# A nanobody against a HalOD1 output domain

The surface this nanobody covers has two neighbouring parts: a helical stretch bearing small and hydrophobic side chains, and a strand in which arginines alternate with hydrophobic residues. Loops beside them contribute aspartates. The target is a HalOD1 output domain-containing protein from Halostella, possibly just one domain of it.

Target: MSSRNTLGTDASPFDYEMEPTERFSEAVIEAVTTVSDYEPVGVAGEDSRALSPLYDFVDPDALNALLGQTPDASKGADRLRFDYGEFAVTVESTGSVRVRPR

Starting nanobody: QVQLVESGGGLVQTGDSLRLSCAASGRISSDMIIGWFRQAPGKERELVAAIAWRNGIEYYADFAKGRFTISRDNAKNMLYLRMSSLKPEDTAVYYCAAGRPSSNPRDAKGWDYWGQGTQVTVSS

Here is the predicted structure of the unmutated complex.
């Protein structure tokens, strides 16, 4: 329920817990689009350029190479971090995604 | 072809901080991941932290997160590892390494380029 108030500098941290079979690339895209003003797909009249900046910052091949494709709780909670605009995104190999102001 | 030279290792005490540097020369392709491995005596090399060169995505092993920070300086072609709150179990030779994405980045065999290593020793 993130659609009620969209404030850039006042955005609270957003936490997303992945399902065990969910892919990291999909979860990261979902979490980032939830906190930004963009939709993940522009089919219903959304600006199609909204997806281009996200793909420039998120590389599914790098995510999969570093974390694997899906969550794995049998190992330590390795962490991946990157910037998206004014946000910092953190992903743990156990399936936690956090987006916060940087 | 990439050449990597580490520096900044040394003998420190428990709780100290230390910054390792890695000077990279040659071509660093945008599809490379550059990072740090460590190897304690009698142990296998283990991935500590890495950064994807194109987009700056940072990766941290569980034991490193919260204490270690990887960073880079593109203008100087440098990679850094800032280590804080050091413990005796952090004692190891630290290697700078570069490679391309693979199915298991923790497997040292998948990385193409390696420095000679710099010793970090943490005394109690």
């Amino acid at each position: 329920m993130s659609s009620r108030n969209t404030l850039g500098t006042d955005a609270s941290p957003f936490d997303y817990e992945m399902e065990p079979t969910e892919r990291f690339s999909e979860a990261v895209i979902e979490a980032v689009t939830t906190v930004s003003d963009y939709e993940p797909v522009g089919v219903a009249g959304e600006d199609s350029r909204a997806l281009s900046p996200l793909y420039d910052f998120v590389d599914p091949d790098a995510l999969n190479a570093l974390l694997g494709q899906t969550p794995d709780a049998s190992k330590g909670a390795d962490r991946l971090r990157f910037d998206y605009g004014e946000f910092a995104v953190t992903v743990e190999s156990t399936g936690s995604v956090r987006v916060r102001p940087r | 072809q990439v050449q990597l030279v580490e520096s900044g290792g040394g003998l420190v005490q428990t709780g100290d901080s230390l910054r390792l540097s890695c000077a990279a020369s040659g071509r660093i392709s945008s599809d490379m991941i550059i990072g740090w491995f460590r190897q304690a005596p009698g142990k296998e090399r283990e991935l500590v932290a890495a950064i994807a060169w194109r987009n700056g995505i940072e990766y941290y092993a569980d034991f490193a997160k919260g204490r270690f920070t990887i960073s880079r300086d593109n203008a100087k072609n440098m990679l850094y590892l800032r280590m804080s709150s050091l413990k005796p179990e952090d004692t190891a030779v630290y290697y700078c390494a570069a490679g391309r994405p693979s199915s298991n980045p923790r497997d040292a065999k998948g990385w193409d380029y390696w420095g000679q290593g710099t010793q970090v020793t943490v005394s109690s």

Residues are numbered sequentially along each chain, without an antibody numbering scheme. In the starting model, the binder's CDR2 and adjoining framework run along the target's Arg79–Phe82 strand, while CDR3 meets the target's helical Ala65 and Leu66.

All structures and changes in binding described here come from computation, not experiment. Each mutant is made from the reference, the best design so far, and takes its place only by scoring above it. Replacements are always in the binder.

## Glu58Tyr and Pro105Ile

This mutant scores far below the reference. In CDR2, Glu58 pairs its backbone with the target's Arg81, lies against that residue and forms a salt bridge with it. In CDR3, Pro105 rests on the target's Ala65 and Leu66. The mutant cannot be placed reliably on the target, so its new contacts are unknown, and either replacement could be responsible.

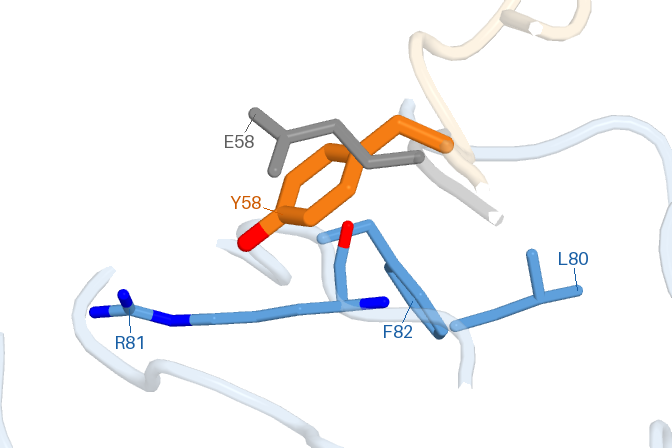
Glu58Tyr near the target's Leu80, Arg81 and Phe82, with the old side chain gray, the new one orange and target residues blue. Only one of the repeated predictions is pictured each time, with dashes for its possible hydrogen bonds; the text goes by what most predictions agree on, which may be fewer bonds.

## Glu58Trp and Tyr59Gln

Together these CDR2 replacements bring a large predicted loss. Tryptophan removes the negative charge facing the target's Arg81. Glutamine removes the ring of Tyr59, which lies against the target's Leu66, Leu67 and Asp78 and presents a hydroxyl for hydrogen bonding to that aspartate. No dependable binding mode emerges, and the two effects cannot be separated.

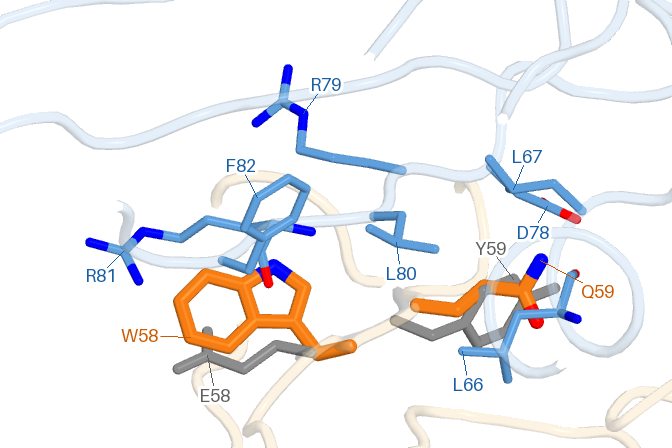
Glu58Trp and Tyr59Gln laid onto the reference pose, with the target's Leu66, Leu67 and Asp78–Phe82.

## Gly56Ser

Serine at this CDR2 position scores below the reference. The glycine only brushes the target's Arg81; serine brushes Phe82 and Asp83 as well, without forming a firm contact. Glycine may allow a backbone turn that is less comfortable for serine.

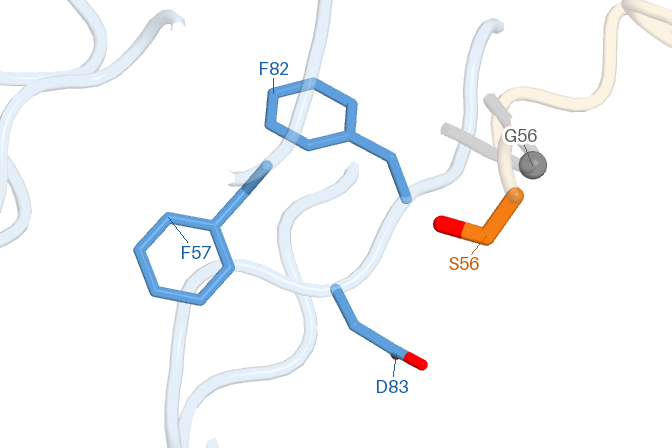
Gly56Ser beside the target's Phe57, Phe82 and Asp83.

## Glu58Tyr

On its own, Glu58Tyr produces a large predicted loss. The model again finds no reliable placement, so this replacement suffices without Pro105Ile. Both aromatic residues tried here remove a carboxylate and add bulk opposite the target's Arg81. Either change might disturb the backbone pairing with the strand.

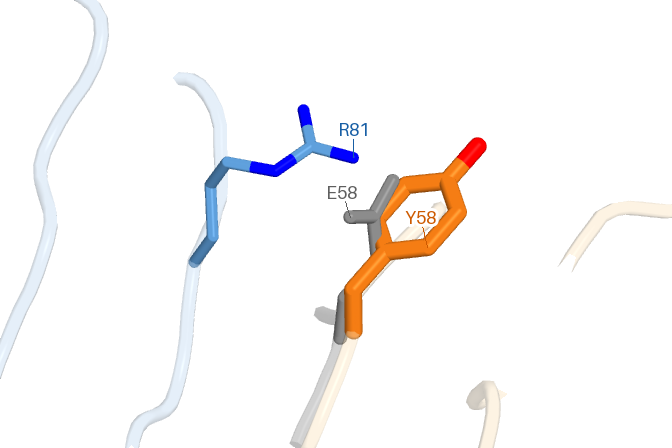
Glu58Tyr opposite the target's Arg81.

## Gly110Ser

The mutant scores about level with the reference. Neither glycine nor serine at this CDR3 position makes lasting contact with the target. The binder's Tyr59 now also meets the target's Leu80, with no evident benefit.

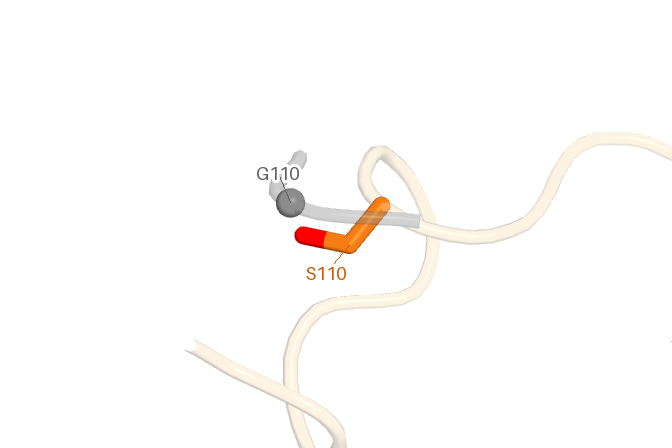
Gly110Ser, with no target residue near enough to be drawn.

## Pro101Leu and Lys109Ser

This CDR3 pair scores above the reference, and both replacements are carried forward. Pro101 only grazes the target's Ala65, whereas leucine settles against both Ala62 and Ala65. Alanines leave a shallow nonpolar patch on a helix, which a longer aliphatic side chain can cover. Position 109 stays clear of the target, and the binder's Tyr59 picks up the target's Leu80. Leucine offers the more direct explanation, but neither replacement is tested alone.

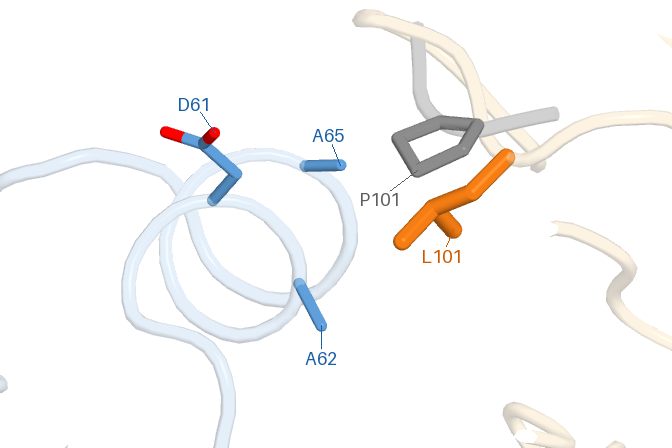
Pro101Leu beside the target's Asp61, Ala62 and Ala65.

## Ile57Gly

Predicted binding is essentially unchanged. Ile57 in CDR2 sits against the target's Val58, Leu80 and Phe82, while glycine merely skims Arg81 and Phe82. Other contacts shift, perhaps in compensation: the binder's Arg54 hydrogen-bonds to the backbone of target Tyr55, its Leu101 reaches target Asp61, and its Tyr59 exchanges target Leu80 for Leu67. A well-packed side chain can evidently be dispensable in the model.

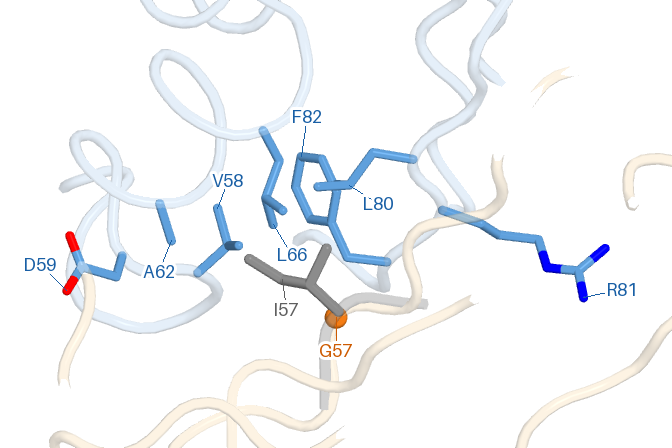
Ile57Gly among target residues including Val58, Leu80 and Phe82.

## Ile57Pro and Ser103Tyr

The combination falls far below the reference. Proline keeps isoleucine's contacts with the target's Val58, Leu80 and Phe82, and tyrosine at CDR3 position 103 grazes target Ala65 as serine does. The binder's Tyr59 loses target Leu80, but that also happens harmlessly with Ile57Gly. The contacts thus explain little. Proline might strain the backbone next to the strand-pairing Glu58, though this mutant cannot establish that.

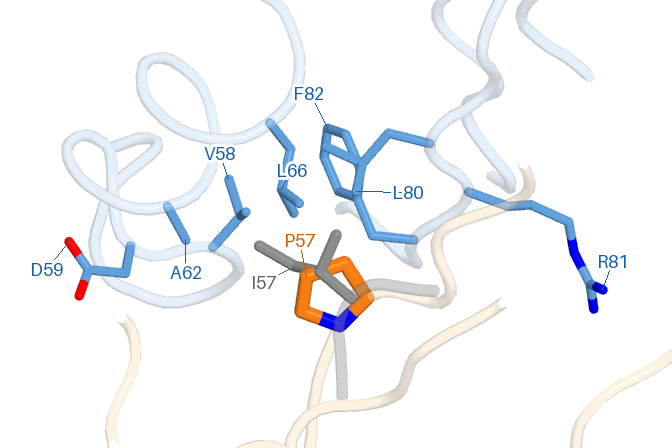
Ile57Pro among target residues including Val58, Leu80 and Phe82.

## Ser103Asp

Aspartate gives neither a predicted gain nor a loss. Like serine, it makes only glancing contact with the target's Ala65, and its charge finds no partner on the target.

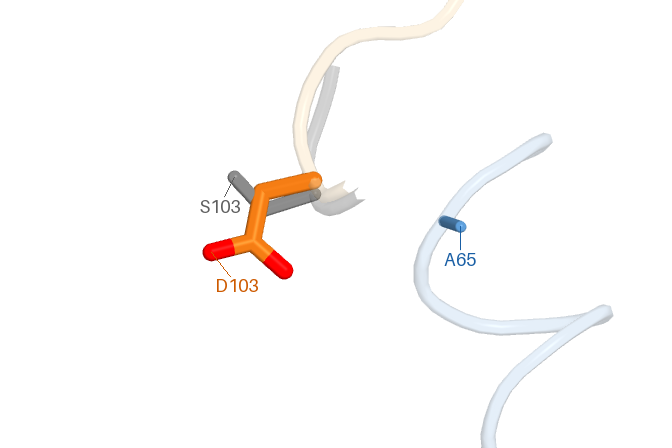
Ser103Asp near the target's Ala65.

## Tyr59Phe and Arg106Ile

A large predicted loss follows these replacements. In the reference, both positions engage the target's Asp78: Tyr59 through a hydrogen bond, and Arg106 in CDR3 through a salt bridge. Arg106 also hydrogen-bonds to the backbone of target Leu66. Phenylalanine and isoleucine side chains can make none of these bonds, and the mutant has no trustworthy pose. Leaving the aspartate without these partners is a plausible cause, although their shares are unknown.

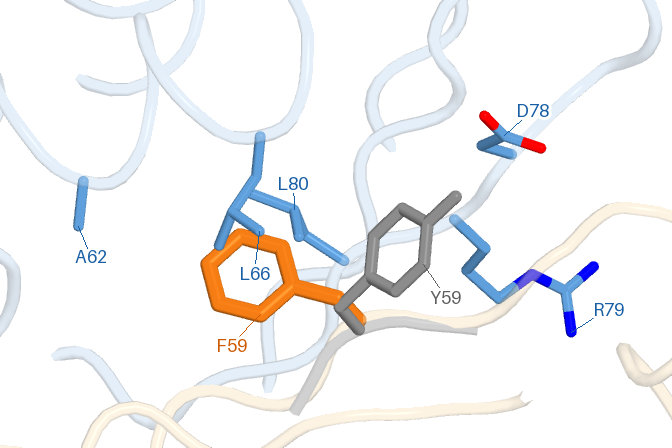
Tyr59Phe laid onto the reference pose, near target residues including Leu66, Asp78 and Leu80.

## Pro105Ala

Alanine yields a predicted gain, and this mutant becomes the reference. Proline contacts the target's Ala65 and Leu66; alanine keeps only Ala65, while the binder's Arg106 now lies against Leu66. The binder's Ile57 lets go of target Val58. Removing the proline ring frees a backbone NH and relaxes a constraint on the loop, which may let CDR3 fit the helix better.

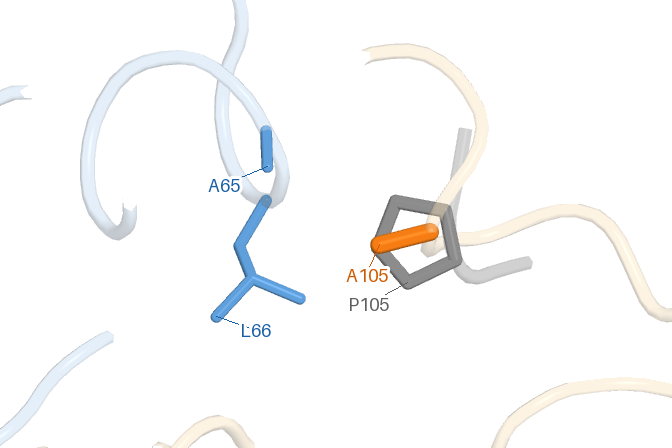
Pro105Ala beside the target's Ala65 and Leu66.

## Ser103Tyr

This mutant scores about the same as the reference. Tyrosine brushes the target's Asn64 as well as Ala65, and the binder's Ala105 gains a backbone hydrogen bond to that alanine, without a clear advantage. Tolerance of tyrosine here points to Ile57Pro as the trouble in the earlier pair, with the caveat that the reference has since changed.

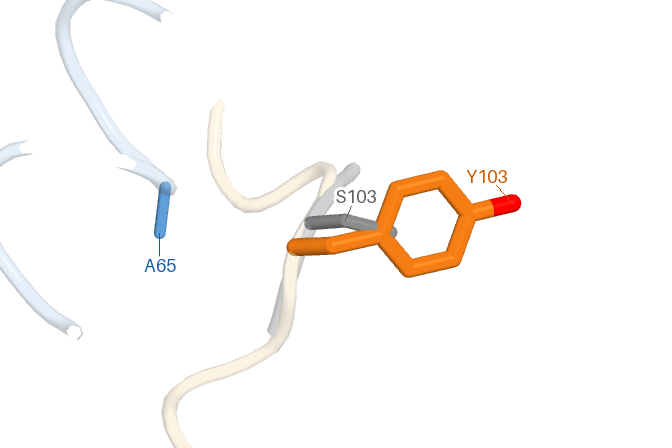
Ser103Tyr near the target's Ala65.

## Ser102Ala and Trp111Tyr

These CDR3 replacements score far below the reference. Position 102 grazes the target's Ala65 before and after, and position 111 has no persistent target contact in either form. The differences lie elsewhere. The binder's Lys65 loses its hydrogen bond and packing with target Ala77, while its Asn55 and Tyr60 gain contacts with target Phe57 and Arg79, respectively. This suggests an indirect effect on how the nanobody sits.

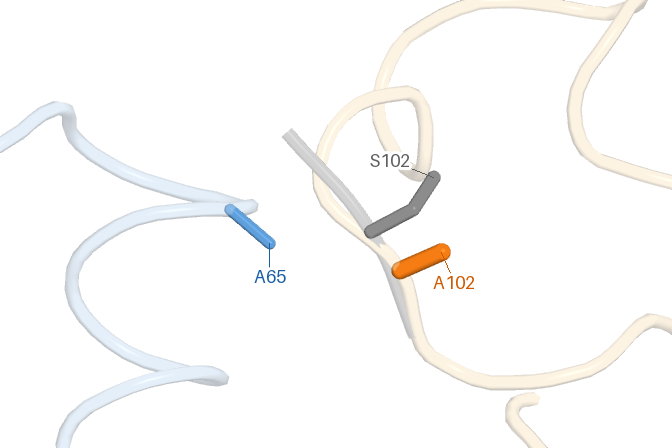
Ser102Ala near the target's Ala65.

## Ser102Ala

Alone, Ser102Ala leaves predicted binding about where it was. The faint contact with the target's Ala65 disappears at no apparent cost. The preceding loss therefore seems to require Trp111Tyr, by itself or in combination. The larger tryptophan ring may support the shape of CDR3 from within the nanobody.

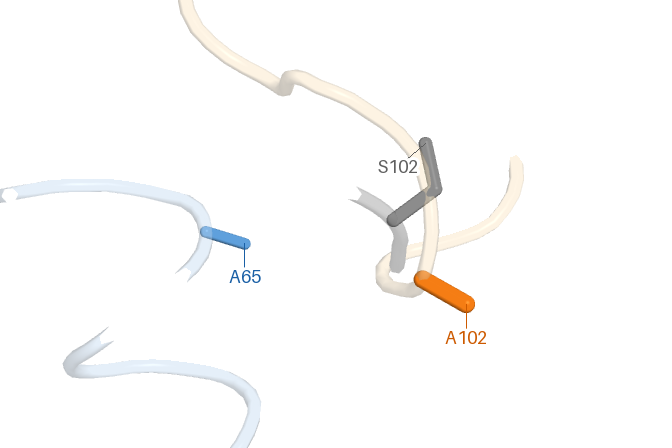
Ser102Ala and the target's Ala65.

## Ser103Asp with Ala105 in place

Aspartate again scores on a par with the reference. It still only skims the target's Ala65. With serine, tyrosine and aspartate faring alike, position 103 appears to lie at the permissive rim of the interface.

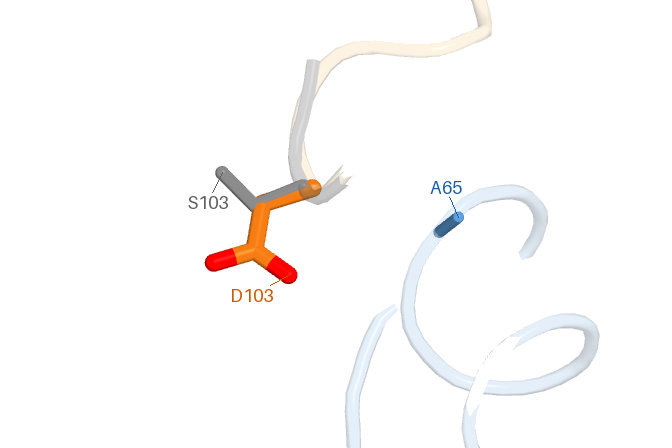
Ser103Asp beside the target's Ala65.

## Ile34Met and Ser103Asp

The pair makes no appreciable predicted difference. Position 34 in CDR1 has no sustained target contact as either isoleucine or methionine, and Asp103 retains its marginal touch on the target's Ala65. The exchange of one hydrophobic residue for another seems to be absorbed within the nanobody.

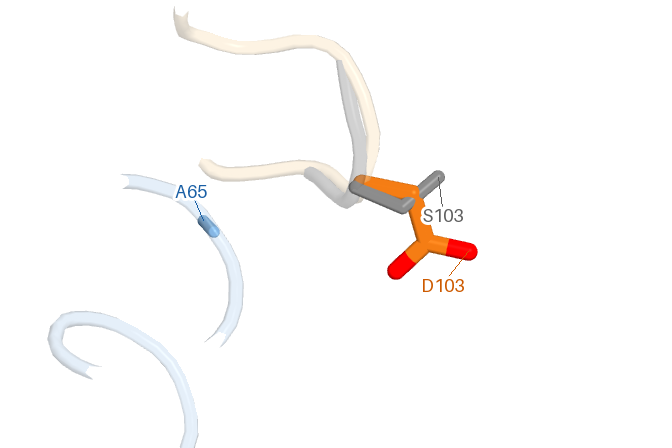
Ser103Asp and the target's Ala65 in the double mutant.

## Ala52Gly and Leu101Phe

The result is a predicted loss. Glycine at CDR2 position 52 gives up a light contact with the target's Ala62. Phenylalanine keeps leucine's contact with that alanine but trades target Ala65 for Leu66. The binder's Ile57 regains target Val58, while its Arg54 loses the salt bridge to target Asp59. A looser CDR2 or an ill-fitting aromatic ring could each be the cause.

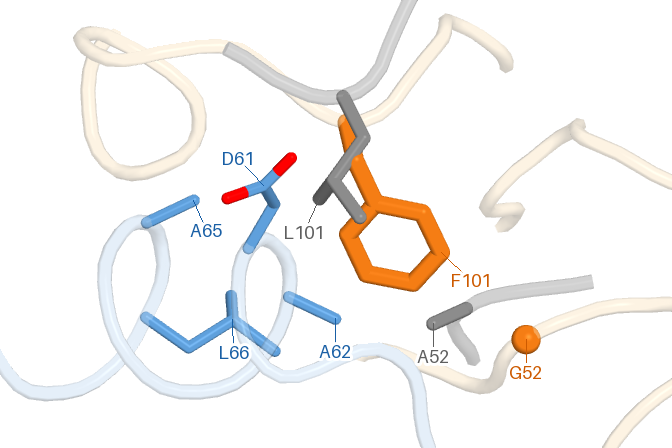
Leu101Phe and Ala52Gly with the target's Asp61, Ala62, Ala65 and Leu66.

## Tyr59Glu

Glutamate scores far below the reference. Tyr59 lies against the target's Leu66, Asp78 and Leu80 and hydrogen-bonds to the aspartate; the mutant gives no reliable complex. Glutamate would cover the leucines poorly and bring a negative charge near Asp78. Loss of the combined ring and hydroxyl could contribute to all the losses involving this position, although only this replacement is tested alone.

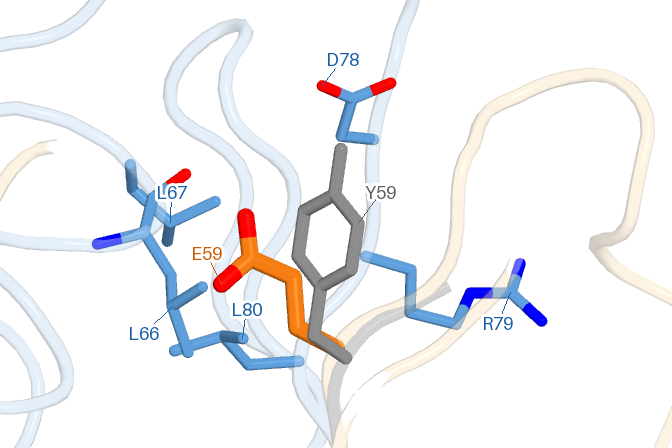
Tyr59Glu laid onto the reference pose, with the target's Leu66, Leu67, Asp78, Arg79 and Leu80.

## The final design

The best design carries Pro101Leu, Pro105Ala and Lys109Ser, all in CDR3. It scores far above the starting nanobody, and its interface is predicted with confidence.

Final nanobody: QVQLVESGGGLVQTGDSLRLSCAASGRISSDMIIGWFRQAPGKERELVAAIAWRNGIEYYADFAKGRFTISRDNAKNMLYLRMSSLKPEDTAVYYCAAGRLSSNARDASGWDYWGQGTQVTVSS

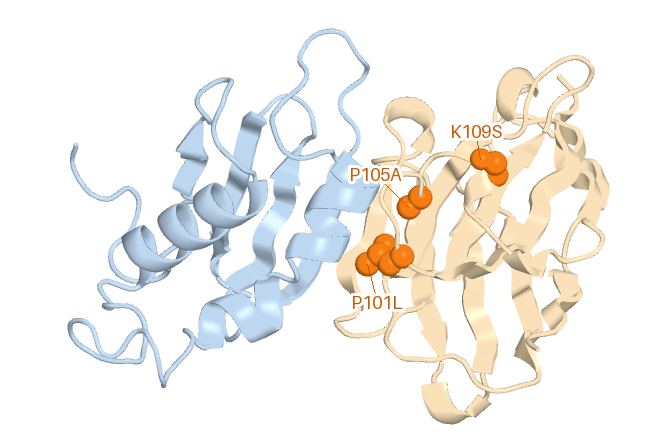
The final complex, with the target pale blue, the binder pale orange and side chains that differ from the start as orange spheres.

## What this target wants from a binder

Along the strand, the predictions favor backbone pairing of binder Glu58 with target Arg81, and of binder Tyr60 with target Arg79. Glutamate is preferred to the aromatic residues tried at 58, although the final model shows no salt bridge there. The framework's Asp62 and Lys65 hold the target's loop around Ala77, and Lys65 also pairs with target Glu92; neither is varied.

Between strand and helix, the favored residue is tyrosine at binder position 59, with a ring for the target's Leu66 and Leu80 and a hydroxyl for its Asp78. The binder's Arg106 and Arg54 supply positive charges for target Asp78 and Asp59, though their separate contributions are untested.

Over the target's Ala62 and Ala65, the predictions favor aliphatic side chains in place of prolines: a small alanine at binder position 105 and, probably, leucine at 101. Binder positions 34, 102, 103 and 110 tolerate the replacements tried, and 57 tolerates glycine.

The changes to avoid, on these predictions, are bulky aromatics at binder position 58, an acid at 59, serine at 56, and removing the partners of target Asp78 together. Ile57Pro, Trp111Tyr and the pairing of Ala52Gly with Leu101Phe also appear unfavorable, on less direct evidence about the individual residues.